Researcher: The target is the PRC barrel domain of ribosome maturation factor RimM from Psychrobacter sp.: EDEYYWSDLVGLSVINKQDECLGTVKELFETGAHPIMKVVPSQDSIDDEPRMIPWHKQTVDVVDLAAGRMVVDWERDF

The starting antibody Fv, with heavy (HC) and light (LC) chains each numbered sequentially, is: VH: QVQLVQSGAEVKKPGASVKVSCKASGYPFAFAPMHWVRQAPGQGLEWMGYIYARYDDIKYNEKFKGKATMTSDTSASTAYMELSSLRSDDTAVYYCARPSGSSLALLYWGQGTTVTVSS VL: DIVMTQSPSTLSASVGDRVTITCKASQSISDNLAWYQQKPGKAPKLLISDATTLQSGVPSRFSGSGSGTEFTLTISSLQPDDFATYFCQQHYTLPYTFGQGTKLEIK

Folding the sequences together gives this model.
């Protein structure tokens, strides 16, 4: 993938461009051309829905390991 | 409110081509993959492939490479599957389907398009 | 390709019966197994995803179990609406593959 190990991504908070917390990365799947992140609800998340979010440069905007978060171009209803 | 509406039934002769459409509504089209599944008469289901428009990611079941061509028109929220060099054993119902946002299982299905290939 | 084998191919049962359909994968798929119901002339309907997760709107008499290579769909008390064909499908690795189907018929 990019410059990150998958183990570095597990546990990060996932924030969308609307500043909504979608949850926490629990695991990644190798399903095709691009891995899929399984994002599960967290204490700070906007709802209790899990989400399957592609690990892709067009979706993942910022990865901030020090802050424990990433920013994704993903809306809550996707 | 997710809805997948497919084009109507087609009757074709061997050697012809057919293009099936699947118009999606109720979600941003490019942000979910669209799968194609076929079912020959009286038979089971076969996964044919998917197109994930946002990522230009197209995957075919090897069985259908060279037979099926998947495309999409994001501005029309429509996925297409073209079958070429039709033979009688291409007679089947062809479904489009997409997963929910919470699983990879196929939750939303089109109504199916029957393609009949006969002389 | 992962081969999905269902048993039985045809099952005759009466209203009120407990029925069990088994699906075996040729290699481990963890819990990445879906069950679908299909009635004649209709698209498949998702019943269960991820081996055990009941889809919204699906009656609680349906349940799924298993992991790895062996999976079971159970209908605890068969109703008239349940006569249909059932398919398992792995969503673990491409190409996704379906079992051959189990036709559930009224006795």
């Amino acid at each position: 993938e990019d410059e990150y190990y998958w183990s570095d991504l597990v546990g990060l908070s996932v924030i969308n461009k609307q500043d909504e917390c979608l949850g926490t990365v629990k695991e990644l799947f190798e399903t095709g051309a691009h891995p899929i992140m399984k994002v599960v609800p967290s204490q700070d998340s906007i709802d209790d829905e899990p989400r399957m979010i592609p690990w892709h440069k067009q979706t993942v905007d910022v990865v901030d390991l020090a802050a424990g978060r990433m920013v994704v171009d993903w809306e809550r209803d996707f | 409110q997710v809805q997948l509406v497919q084009s109507g039934a087609e009757v074709k002769k061997p050697g012809a081509s057919v293009k099936v459409s699947c118009k999606a509504s109720g979600y941003p089209f490019a942000f979910a993959p669209m799968h194609w599944v076929r079912q020959a008469p009286g038979q089971g289901l076969e996964w044919m492939g998917y197109i994930y428009a946002r990522y230009d990611d197209i995957k075919y079941n090897e069985k259908f490479k060279g037979k099926a061509t998947m495309t999409s028109d994001t501005s029309a929220s429509t996925a297409y599957m073209e079958l070429s060099s039709l033979r009688s054993d291409d007679t089947a119902v062809y479904y489009c389907a997409r997963p929910s946002g919470s699983s990879l299982a196929l939750l939303y299905w089109g109504q199916g398009t029957t393609v009949t290939v006969s002389s | 390709d992962i081969v999905m084998t269902q048993s039985p191919s045809t099952l005759s049962a009466s209203v009120g019966d407990r029925v069990t359909i088994t699906c075996k994968a040729s290699q481990s798929i963890s819990d990445n197994l879906a069950w679908y119901q299909q009635k004649p002339g209709k698209a498949p309907k998702l019943l269960i995803s991820d081996a055990t997760t009941l889809q919204s709107g699906v009656p609680s008499r349906f349940s799924g179990s298993g992991s790895g290579t062996e999976f079971t769909l159970t209908i605890s008390s068969l109703q008239p609406d349940d006569f249909a064909t059932y398919f398992c499908q792995q969503h673990y690795t491409l190409p996704y593959t379906f079992g051959q189907g189990t036709k559930l018929e009224i006795k």

Modeller: Every structure and effect on binding here is computed rather than measured.

Researcher: What does HC Phe31Met do?

Modeller: Predicted affinity increases, making this variant the baseline for further changes. Both side chains at this CDR-H1 position rest against target Phe78. Flexible methionine may fit there more easily, though the contacts alone don't explain the gain.

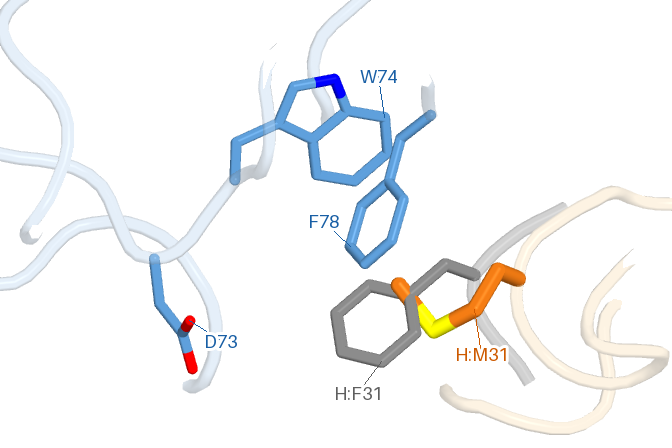
HC Phe31Met, with the old side chain gray, the new one orange, and target Asp73, Trp74 and Phe78 blue. These views use one predicted model apiece and draw its polar contacts as dashes; the discussion ignores those that don't recur across predictions.

Researcher: And HC Gly101Met, in CDR-H3?

Modeller: It is predicted to weaken binding, so glycine stays. Methionine keeps the backbone hydrogen bond with target Met52 and reaches target Trp74 and Phe78, but HC Tyr52 leaves target Pro54. Making room for it may disturb the fit elsewhere.

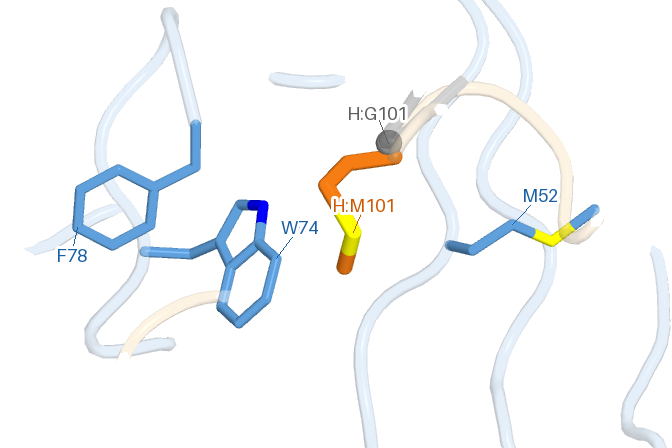
HC Gly101Met beside target Met52, Trp74 and Phe78.

Researcher: What about HC Ala32His/HC Asp57Glu/LC Asn32Arg?

Modeller: Predicted binding is improved, and all three join the baseline. HC His32 grazes target Phe78, where alanine had no lasting contact. In CDR-H2, HC Glu57 trades packing on target Ala33 for a hydrogen bond to target His34. In CDR-L1, LC Arg32 still lies against target Phe29 and adds a salt bridge to target Glu27. No single change can take the credit.

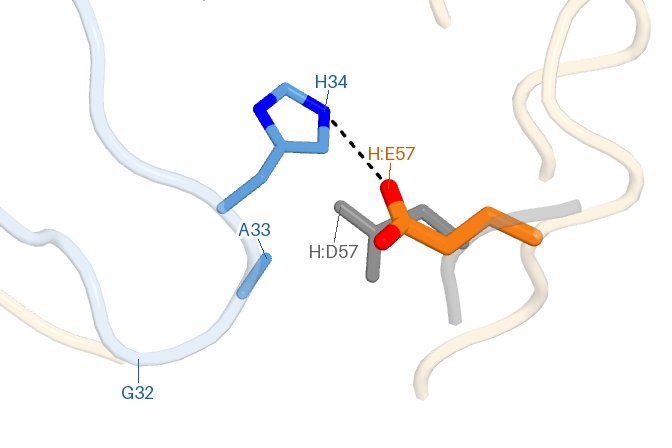
HC Asp57Glu with target Gly32, Ala33 and His34.

Researcher: What happens with HC Glu57Asp alone?

Modeller: The predicted effect is probably negative, so glutamate remains. Aspartate also hydrogen-bonds to target His34, but LC Thr93 and LC Leu94 lose their bonds to the backbone of target Thr31. The longer glutamate may let both chains engage this loop at once.

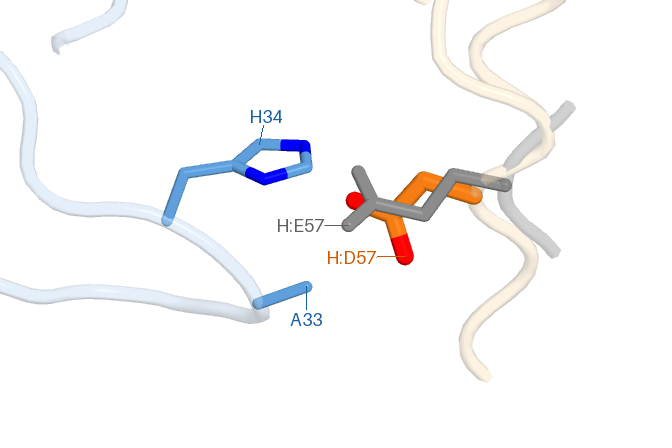
HC Glu57Asp near target Ala33 and His34.

Researcher: How does LC Thr93Ser, in CDR-L3, fare?

Modeller: Predicted affinity increases slightly, and serine is kept. Threonine's hydrogen bond to the backbone of target Thr31 gives way to simple packing, which doesn't obviously explain a gain.

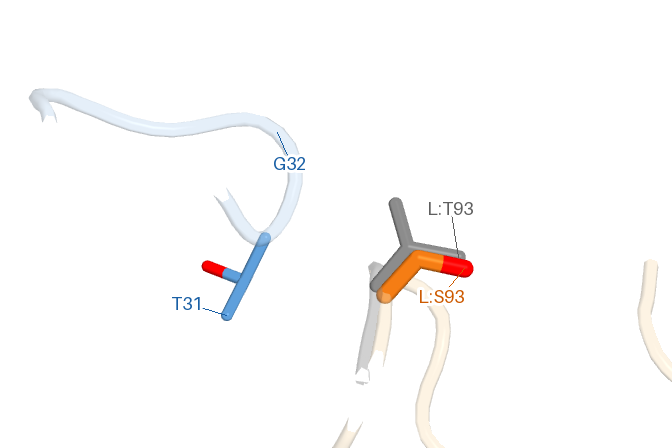
LC Thr93Ser beside target Thr31 and Gly32.

Researcher: And HC Gly101Met on this baseline?

Modeller: Predicted binding is essentially unchanged, so glycine stays. The backbone bond with target Met52 persists, and methionine touches target Glu49, Arg51, Asp77 and Phe78. However, HC Leu104 comes away from target Met52, perhaps offsetting the added contact.

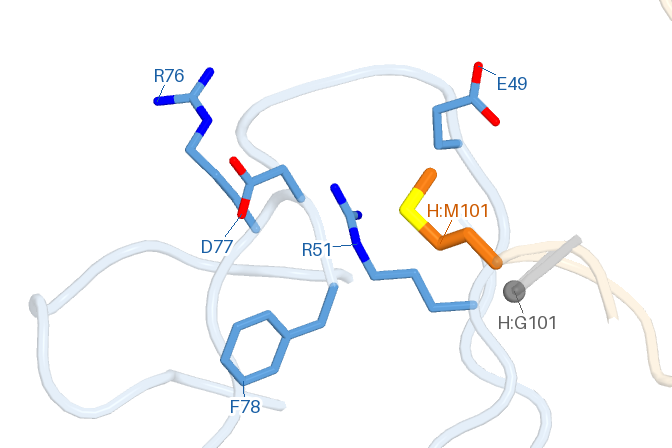
HC Gly101Met among target Glu49, Arg51, Asp77 and Phe78.

Researcher: What does HC Tyr55Thr do in CDR-H2?

Modeller: Predicted affinity decreases sharply, and tyrosine is retained. Its ring lies against target Pro54, His56 and Gln58, and it hydrogen-bonds to target Thr59. Threonine touches only target His34 and His56. It also has a hydroxyl, but is presumably too short to span this patch.

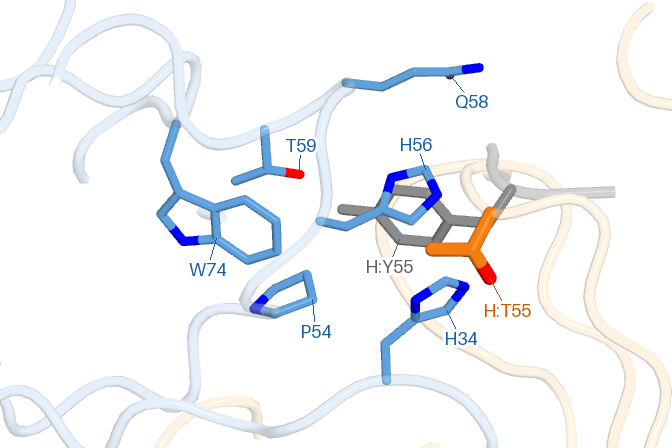
HC Tyr55Thr with target His34, Pro54, His56, Gln58 and Thr59.

Researcher: And LC Tyr92Trp, in CDR-L3?

Modeller: That variant is less likely to bind, by the model, and is dropped. Either ring only brushes target Glu30 and Thr31. Meanwhile, target Thr31 loses its contact with LC Ser93 and its backbone bond with LC Leu94, suggesting that the bulkier ring shifts the binder's loop.

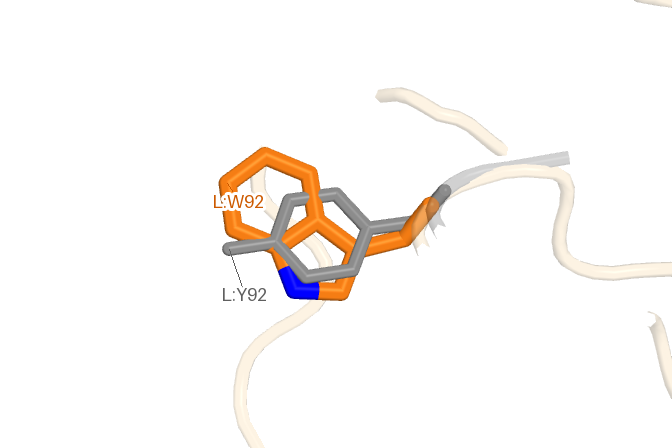
LC Tyr92Trp, with no target residue near enough to draw.

Researcher: What about HC Arg54Tyr/HC Gly101Met/LC Ser93Thr?

Modeller: The predicted effect is about neutral, so the baseline stands. In CDR-H2, HC Tyr54 gives up arginine's salt bridge to target Asp73 but adds packing and hydrogen bonding at target Gln58. HC Met101 again reaches target Glu49, Arg51, Asp77 and Phe78, and LC Thr93 regains its bond to target Thr31. Gains and losses may cancel.

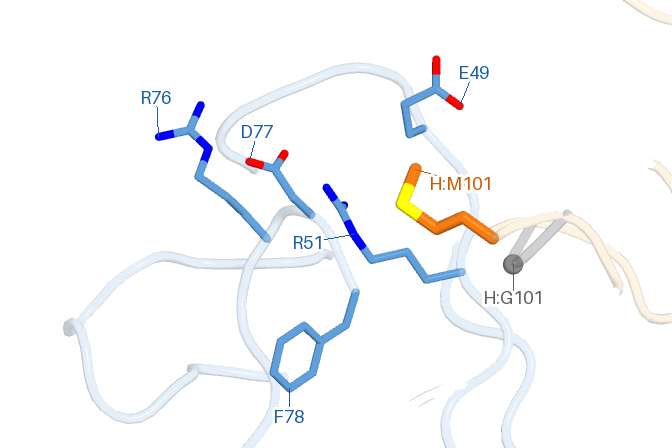
HC Gly101Met near target Glu49, Arg51, Asp77 and Phe78.

Researcher: How does HC His32Ile turn out?

Modeller: Predicted binding is reduced, so histidine stays. Both residues sit against target Phe78, and isoleucine also reaches target Trp74, but HC Leu104 loses target Met52 and LC Leu94 stops packing against target Thr31. A branched side chain may seat the antibody less well than a flat ring.

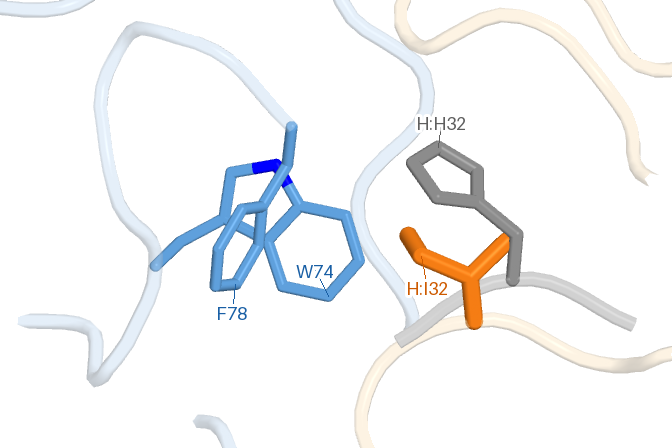
HC His32Ile beside target Trp74 and Phe78.

Researcher: And HC Glu57Leu/LC Arg32Leu?

Modeller: The predicted effect is strongly negative, and neither is kept. HC Leu57 touches target Ala33 and His34, and LC Leu32 touches target Phe29, but the hydrogen bond to target His34 and the salt bridge to target Glu27 disappear. Leucine's hydrocarbon side chain can supply neither, which plausibly explains the drop, though each change's share is unknown.

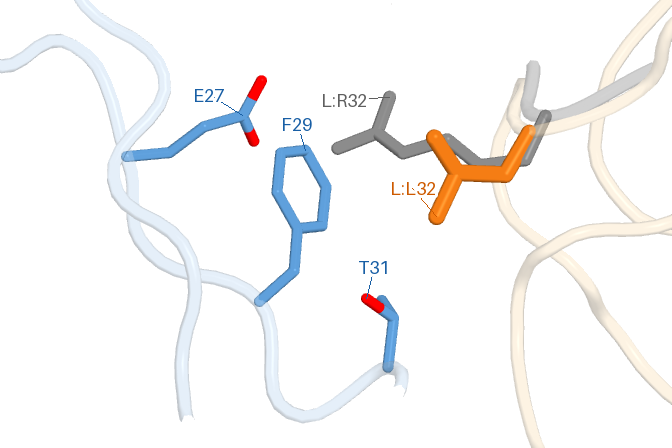
LC Arg32Leu with target Glu27, Phe29 and Thr31.

Researcher: What does HC Met31Arg/HC Arg54Tyr do?

Modeller: The pair is predicted to strengthen binding and enters the baseline. HC Arg31 gives up methionine's contact with target Trp74, keeps target Phe78, and forms a salt bridge with target Asp73 while hydrogen-bonding to its backbone. HC Tyr54 again releases target Asp73 and engages target Gln58 more fully. The changes look complementary: the new arginine takes over the charge pairing that tyrosine cannot provide.

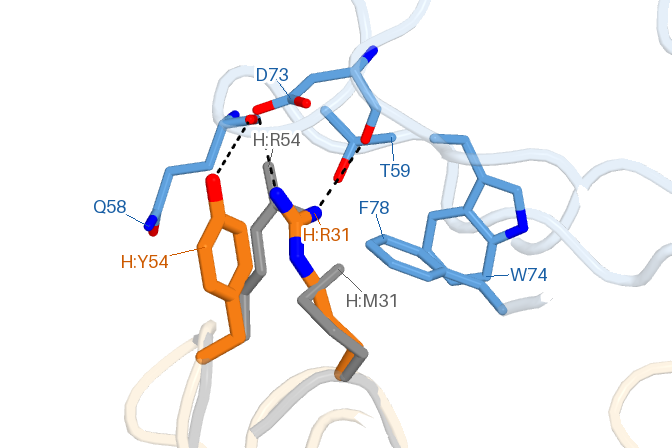
HC Met31Arg/HC Arg54Tyr with target Gln58, Asp73, Trp74 and Phe78.

Researcher: How about HC Ser102Trp/HC Leu104Glu, in CDR-H3?

Modeller: Predicted binding is greatly reduced, so the baseline holds. Tryptophan keeps serine's contact with target Pro50 and adds target Lys38 and Arg51. Leucine covers target Phe29, Ile36 and Met52, whereas glutamate exchanges target Ile36 for Thr31. A charge on that hydrophobic patch is probably costly, although tryptophan's bulk could contribute.

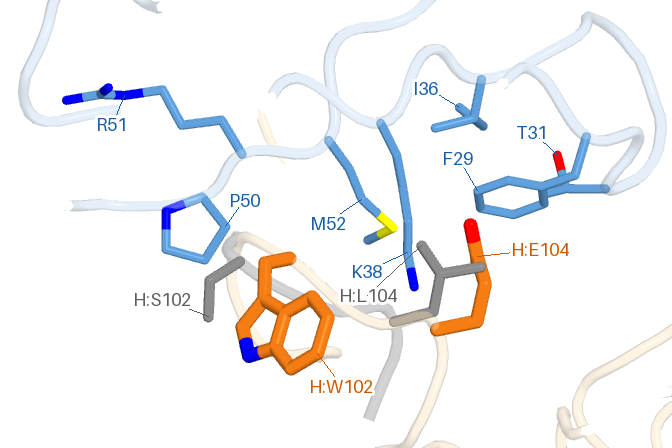
HC Ser102Trp/HC Leu104Glu among target Phe29, Ile36, Lys38, Pro50, Arg51 and Met52.

Researcher: And HC Arg31Asn/HC His32Tyr?

Modeller: By the model, this variant is far less likely to bind, and it is set aside. Asparagine still touches target Phe78 but lacks arginine's hold on target Asp73. Tyrosine hydrogen-bonds to the backbone of target Asp77 and Phe78, while HC Gly101 loses its backbone bond with target Met52. The new bonds apparently fail to make up for the old, and either change could be responsible.

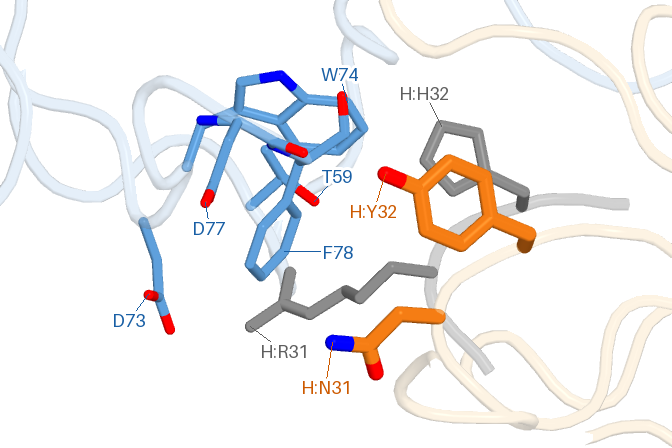
HC Arg31Asn/HC His32Tyr near target Asp73, Trp74, Asp77 and Phe78.

Researcher: What happens with HC Leu104Met?

Modeller: Predicted affinity decreases, so leucine remains. Methionine keeps target Phe29 and Met52 but, like glutamate, misses target Ile36. This suggests that leucine's branched shape matters as well as its hydrophobicity.

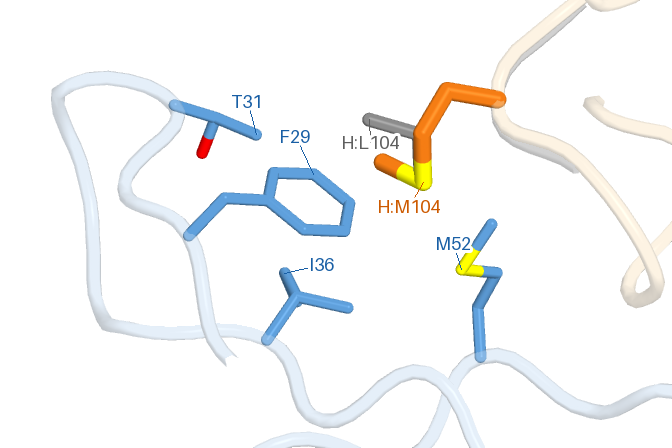
HC Leu104Met beside target Phe29, Thr31, Ile36 and Met52.

Researcher: Which design is best overall?

Modeller: The one carrying HC Phe31Arg/Ala32His/Arg54Tyr/Asp57Glu and LC Asn32Arg/Thr93Ser. Its predicted binding is much improved over the start, and its interface is modelled with confidence. Its sequence is: VH: QVQLVQSGAEVKKPGASVKVSCKASGYPFARHPMHWVRQAPGQGLEWMGYIYAYYDEIKYNEKFKGKATMTSDTSASTAYMELSSLRSDDTAVYYCARPSGSSLALLYWGQGTTVTVSS VL: DIVMTQSPSTLSASVGDRVTITCKASQSISDRLAWYQQKPGKAPKLLISDATTLQSGVPSRFSGSGSGTEFTLTISSLQPDDFATYFCQQHYSLPYTFGQGTKLEIK

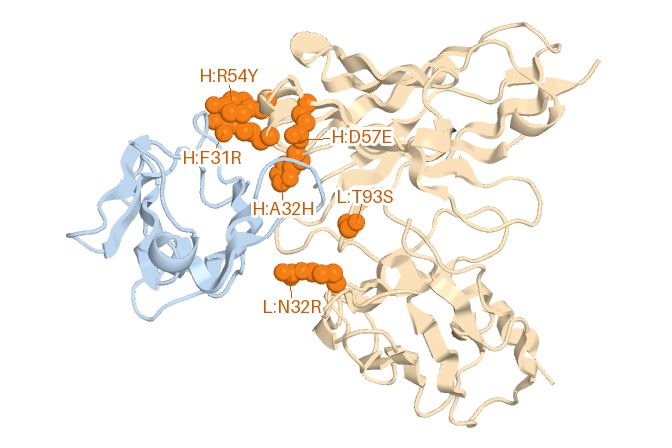
The final complex, with the target pale blue, the binder pale orange and side chains that differ from the start as orange spheres.

Researcher: So what does this target want from a binder?

Modeller: The predictions favor well-fitted packing supported by specific polar partners. The clearest evidence, from single changes, is for aromatic HC Tyr55 across target Pro54, His56, Gln58 and Thr59, branched HC Leu104 on target Phe29, Ile36 and Met52, and HC His32 against target Phe78. Combined changes support HC Arg31 at target Asp73, HC Tyr54 at target Gln58 and LC Arg32 at target Glu27. HC Glu57 is probably preferable to aspartate at target His34, and LC Ser93 has a slight edge over threonine.

They also favor preserving the backbone bonds from HC Gly101 to target Met52 and from LC Leu94 to target Thr31. Extra bulk at HC Gly101 or LC Tyr92 brings no predicted benefit. By the model, a design should avoid shortening HC Tyr55, and probably also avoid putting a charge at HC Leu104 or leaving target Asp73 and Glu27 without positive partners.